# Editing a minibinder against ribosomal protein uL10

The binder covered a surface made of a short strand and the helices and loops around it, where hydrophobic side chains lay among lysines and arginines. The target was large ribosomal subunit protein uL10 from Lentisphaerota, possibly just one domain of it. All structures and changes in binding described here came from computation, not experiment.

Target sequence: MRNEKHFLVKQISDMIGNADYVYFISFAGLTVKDFSELRNQLAAQNAVCHVLKNTLIKKAGEALKIEGLETIDFTQGTALVAGKGDCSAAAKVLAEFGKKNDKVAAKGGYMDGAVLSPAEVGSLAELPSKPVLQAMLLGVLQAPSRNLVTVLNAKAASILNVLNAYKEKVEKQ

Starting minibinder, 76 residues: SHYEGYEFLFEFYYEGRTFFLLRDENGNYYIYYKDEGSDVIRFAFQVSEELKELIDEDNFDKFIEKVVEIVEELNQ

In silico complex, binder last:
């Protein structure tokens, strides 16, 4: 048999590199039934979930040269959630599932070249829908249509930073 | 169905097949698998004490190699 350790690291690297967003979650103690339900809910949001060895996830992060990955607690069981499109929808699935089953919790994430803390993943779960965000940004920024389109096409991490900066500005006035 | 209550330990993908390592309430370990494109999860074998030692030693490369060998022999 070939040594499949190198092959598995490449698979993980490709999963992370091809995704719009990645979440790392705890799951230790979940039954097959519970995990199948979680996978189905994530799949409805165009996200796939894989249970992977922590050492292989770390090696894939090294291969991709991800800065700050060491801040994520890669102990005990970790599942990788990789998706495209609406990162907030997947984060909501994780948050809602974790309310019913405390074995599931976000350890962090990765998108737009930046590592996310567990708190930042939680904040993504609480973001309004895209139409509501569009209405909020239009009302606050009062930007020309072209500038608004540029802001709304920004990735979720960038939108979160803009909203946080605005909240700080308003609170100081 | 009987395996739905088992604890999920980890999975790996190899050549069109996903393998699952599961643990029952008594601490016995089992390998199940499904083929790509199928929803059917099949029992393969109960993990021997020798194979379980590879997990305990974190020798997952050798564990995966042995699992694939056993399943290939069972399917011949």
């Amino acid at each position: 048999m070939r040594n499949e350790k190198h092959f598995l690291v490449k698979q993980i690297s490709d999963m992370i590199g091809n995704a719009d967003y990645v979440y790392f979650i705890s799951f230790a103690g979940l039954t097959v039934k519970d995990f199948s339900e979680l996978r189905n809910q994530l799949a409805a949001q165009n996200a796939v979930c894989h249970v992977l060895k922590n050492t292989l996830i770390k090696k894939a992060g090294e291969a991709l040269k991800i800065e700050g990955l060491e801040t994520i607690d890669f102990t005990q069981g970790t599942a990788l959630v990789a998706g495209k499109g609406d990162c907030s929808a997947a984060a909501k699935v994780l948050a809602e599932f974790g309310k019913k089953n405390d074995k599931v919790a976000a350890k962090g994430g990765y998108m737009d070249g930046a590592v996310l803390s567990p708190a930042e993943v939680g904040s993504l779960a609480e973001l309004p829908s895209k139409p509501v965000l569009q209405a909020m940004l239009l009302g606050v920024l009062q930007a020309p249509s072209r500038n608004l389109v540029t802001v709304l096409n920004a990735k979720a991490a960038s939108i979160l930073n803009v909203l946080n900066a605005y909240k700080e500005k308003v609170e100081k006035q | 169905s009987h395996y739905e209550g088992y604890e999920f330990l980890f999975e790996f993908y190899y050549e069109g097949r996903t393998f699952f390592l599961l643990r029952d309430e008594n601490g016995n370990y089992y390998i199940y698998y499904k083929d790509e494109g199928s929803d059917v999860i099949r029992f393969a074998f109960q993990v021997s004490e020798e194979l379980k030692e590879l997990i305990d030693e974190d020798n997952f490369d050798k564990f995966i190699e042995k699992v694939v060998e056993i399943v290939e022999e069972l399917n011949q």

## E69I

Binder E69, in the second helix, had no lasting contact with the target. With isoleucine there, predicted affinity was essentially unchanged. I69 found no partner either, which probably explains why the charge mattered little. The edit was not kept.

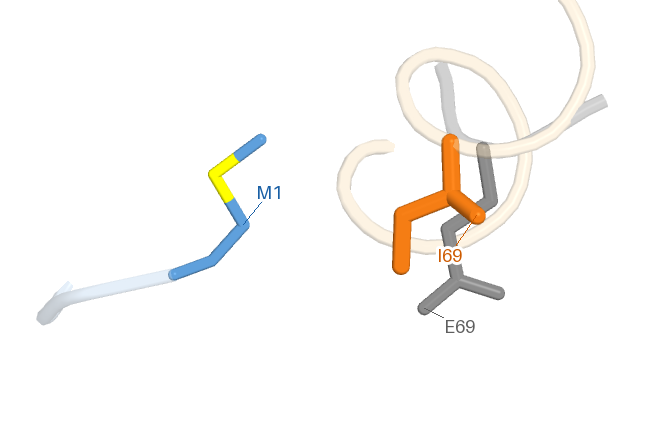
E69I near target M1, with the old side chain in gray, the new one in orange and the target in blue. Each close-up shows one of several predicted models, with close polar atoms joined by dashes; a bond that most other predictions lack is treated as absent in the text.

## E57D

Binder E57 sat in a loop without consistently touching the target. Shortening it to aspartate was computed to be favorable, and this became the best design so far. D57 formed a salt bridge with target K53 and rested against target T55. The charge was the same, so the likely benefit was a better-placed carboxylate.

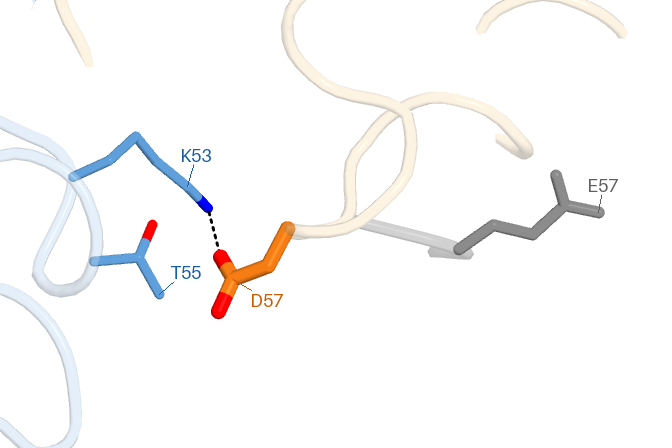
E57D with target K53 and T55, the old binder superimposed on the new pose.

## E11I

Binder E11, on the first strand, formed a salt bridge with target R39, and both touched target V51 and hydrogen-bonded to its backbone. Isoleucine was predicted to be severely damaging, so E11 stayed. No reliable bound arrangement emerged. A hydrocarbon side chain can form neither a salt bridge nor a hydrogen bond, which may account for the loss.

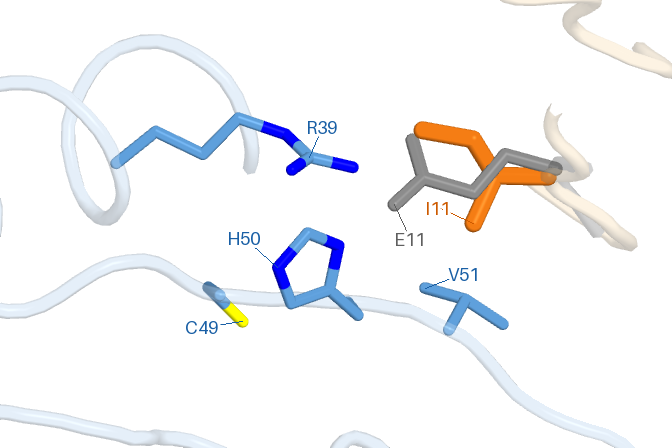
E11I overlaid on the earlier design's pose, with target R39, C49, H50 and V51.

## Y13F

Further along that strand, binder Y13 lay against target Q11. Removing its hydroxyl was predicted to be tolerated, with no real gain, and tyrosine was retained. F13 contacted target H50 instead, apparently an even trade.

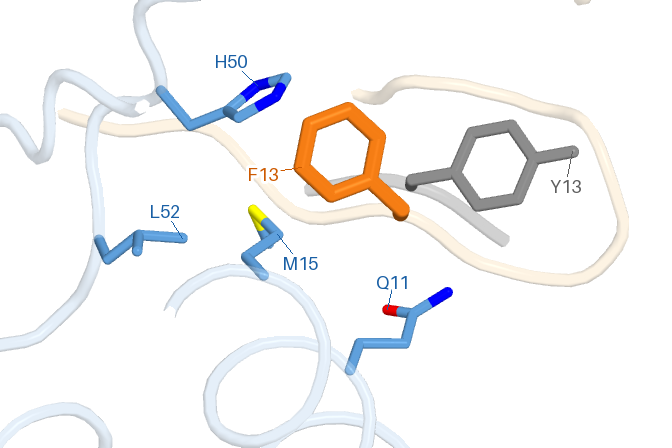
Y13F among target Q11, M15, H50 and L52.

## E11L

Leucine replaced binder E11, the partner of target R39 and V51. Predicted affinity decreased sharply, and the edit was dropped. This design could not be placed on the target with confidence. Leucine lacks isoleucine's branch next to the backbone, so the missing carboxylate seemed a better explanation than branching.

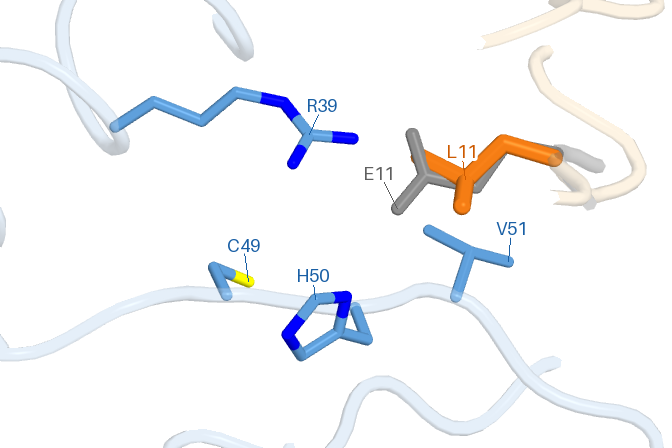
E11L superimposed on the earlier design's pose, beside target R39, C49, H50 and V51.

## E11A

This edit cut binder E11 back to a methyl group, removing the side chain that reached target R39 and V51. The result was computed to be strongly unfavorable and was not carried forward. The binding mode was again uncertain. Since alanine is small, crowding was an unlikely cause.

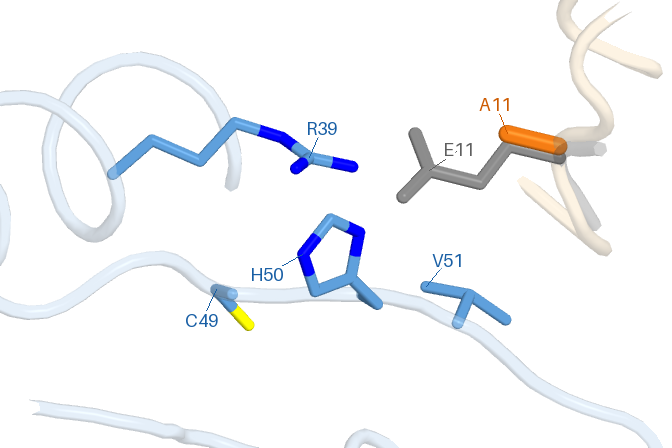
E11A placed on the earlier design's pose, with target R39, C49, H50 and V51.

## E11T

Threonine, which is polar and common in strands, took the place of binder E11 opposite target R39 and V51. The modelled interface deteriorated greatly, and glutamate remained. There was no dependable pose to inspect. Presumably a short, neutral hydroxyl could not supply glutamate's reach and charge, which the other replacements also lacked.

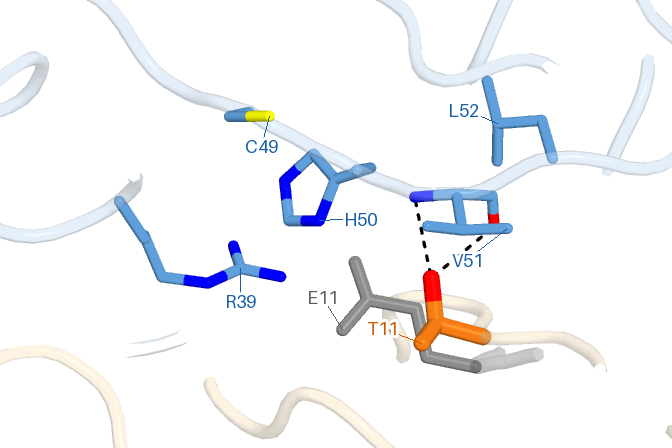
E11T with target R39, C49, H50, V51 and L52.

## L22I

Binder L22, on the second strand, packed against target V32. Its isomer isoleucine was expected to reduce affinity substantially, so leucine was kept. Without a trustworthy complex, the contacts could not show why. Moving the branch closer to the backbone may have disturbed either the fit around target V32 or the binder's own packing.

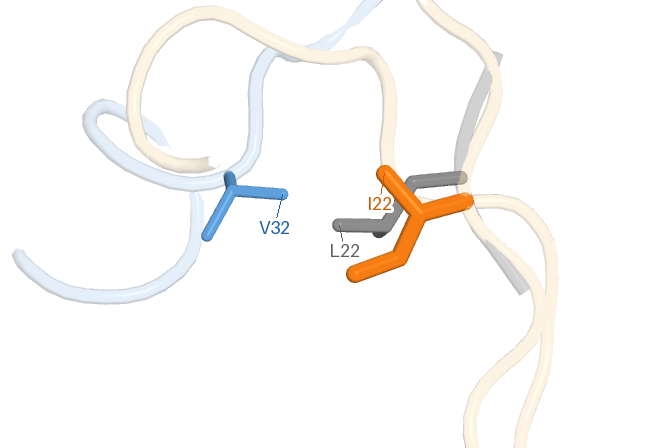
L22I next to target V32.

## Y13W

Binder Y13, resting on target Q11, was enlarged to tryptophan. Predicted affinity increased, and the edit joined E57D in the best design so far. W13 reached target L8, I12 and M15 on a helix, and H50 and L52 on the strand. Elsewhere, binder Y14 gained contact with target E4, and the backbone of binder I55 hydrogen-bonded to target K53. The larger ring system probably spanned a mostly hydrophobic patch that tyrosine and phenylalanine covered only in part.

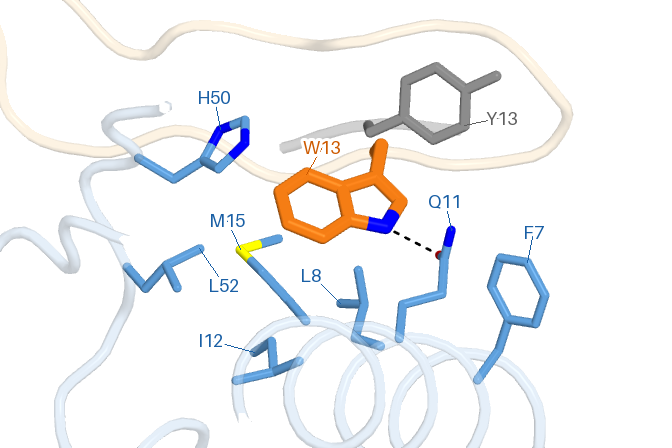
Y13W among target F7, L8, Q11, I12, M15, H50 and L52.

## E15R

Binder E15, a loop residue with no regular target partner, had its charge reversed. The edit was computed to be neutral and was left out. R15 did not engage the target either, apparently lying too far away to matter.

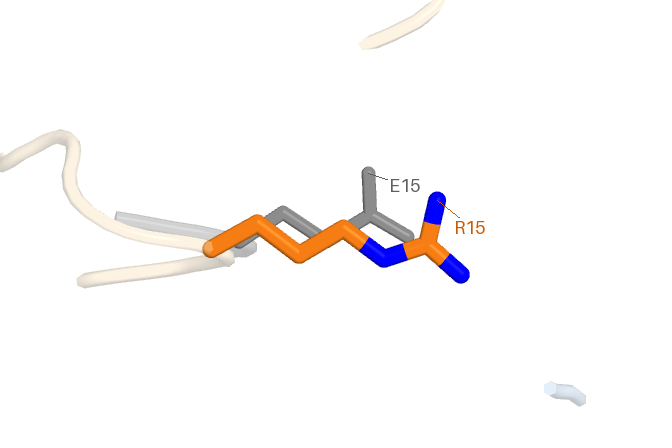
E15R, with no target residue near enough to be drawn.

## E4H

Binder E4, in a loop near the N terminus, made backbone-to-backbone hydrogen bonds with target V32 and K33. Histidine was predicted to be damaging and was not adopted.

H4 kept only the bond to K33. Binder F8 also lost its backbone bond with target L30, while binder E7 and F10 came away from target G29 and V51, respectively. New contacts appeared between binder W13 and target Q11, binder Y14 and target F7, and binder I64 and target L8. The pattern suggested a shift that loosened the backbone pairing, so a side chain may matter even when its residue binds through the main chain.

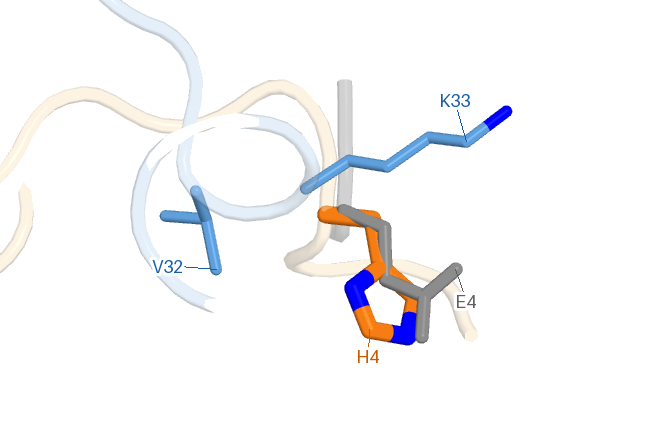
Binder edit E4H beside target V32 and K33.

## W13M

Methionine replaced binder W13, which covered target L8, I12, M15, H50 and L52. A large decrease in predicted affinity followed, and tryptophan stayed. M13 touched only target Q11 and H50. Binder I55 and D57 lost their hold on target K53, and D57 also left target T55, although binder I64 gained target L8. Hydrophobicity alone seemed insufficient, as a slim, flexible chain could not cover what the broad ring had.

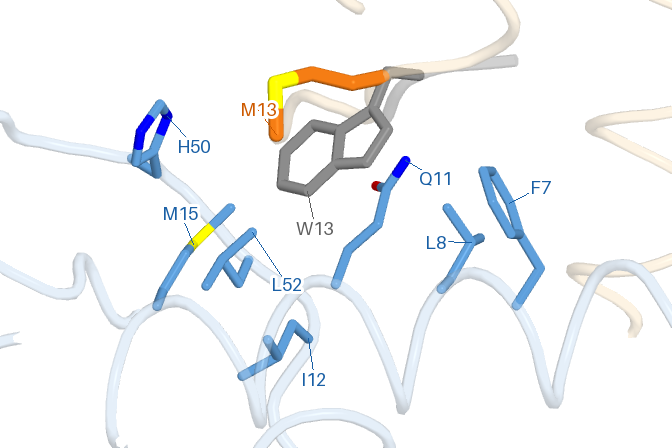
W13M with target F7, L8, Q11, I12, M15, H50 and L52.

## E65L

Binder E65, in the second helix, lay against target R2 and formed a salt bridge with it. With leucine, the modelled interface deteriorated, so the edit was discarded. L65 had no stable contact, and binder E4 lost its backbone bond with target V32, while binder I64 picked up target L8. Losing an acid near the target's basic N terminus was the likely cost.

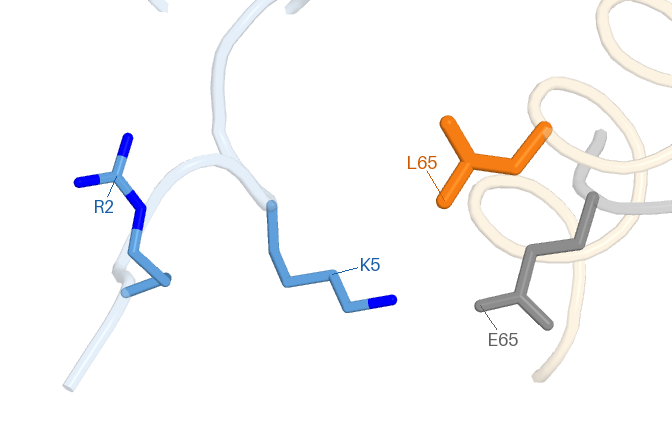
E65L near target R2 and K5.

## G5D

Binder G5, in the N-terminal loop, only grazed target T31. Aspartate was predicted to be advantageous and was carried into the best design so far. D5 made just as little contact with T31, though binder F10 now reached target L52. The local contacts did not explain the gain; a changed loop conformation or attraction to the target's basic residues may have contributed.

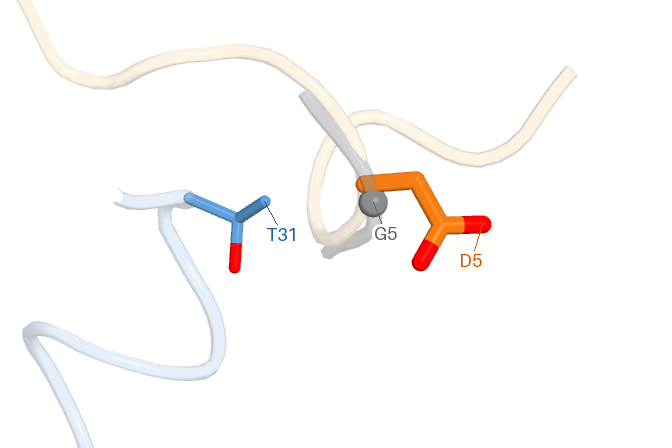
G5D next to target T31.

## Y3V

In the same loop, binder Y3 leaned on target V32. Valine left predicted affinity about level, and tyrosine was retained. V3 merely brushed V32, suggesting that the ring's contact contributed little.

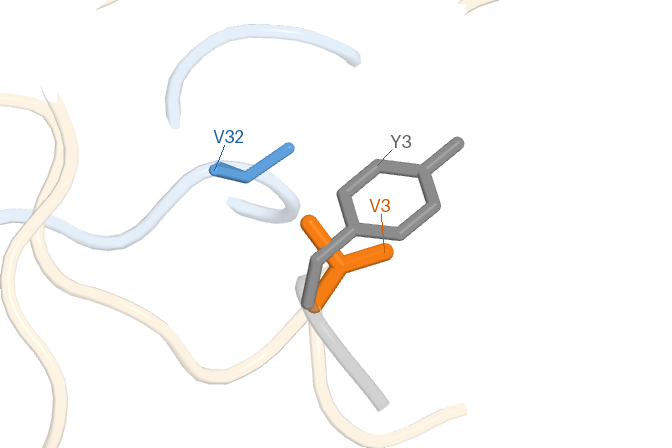
Y3V beside target V32.

## The resulting design and what the target favors

The best design overall carried G5D/Y13W/E57D. Its predicted affinity was far higher than that of the start, and its interface was modelled with confidence.

Final sequence: SHYEDYEFLFEFWYEGRTFFLLRDENGNYYIYYKDEGSDVIRFAFQVSEELKELIDDDNFDKFIEKVVEIVEELNQ

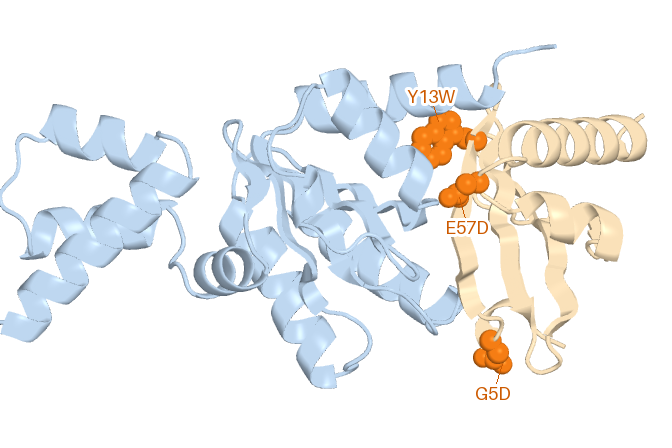
The whole final complex, with the target in pale blue, the binder in pale orange and the G5D/Y13W/E57D side chains as orange spheres.

The predictions favor an interface built on the binder's first strand. Position 11 calls for glutamate, as every replacement tried was computed to be highly unfavorable. It paired with target R39 in earlier designs but hydrogen-bonded to target H50 and V51 in the final one, so the salt bridge may not be its whole role. Position 13 favors tryptophan, broad enough to span the target's helix and strand. Binder F8 and F10 add aromatic packing around target V51, although neither was edited.

Around that strand, the predictions favor leucine at binder position 22 against target V32, and aspartate at 57 facing target K53. They also prefer glutamate at binder positions 4 and 65 and aspartate at 5, with the backbone bonds to target L30, V32 and K33 intact. Binder positions 3, 15 and 69 were indifferent to the one edit each received. On this computed evidence, avoid removing acids at the interface, shrinking the tryptophan, or assuming that isoleucine can stand in for leucine.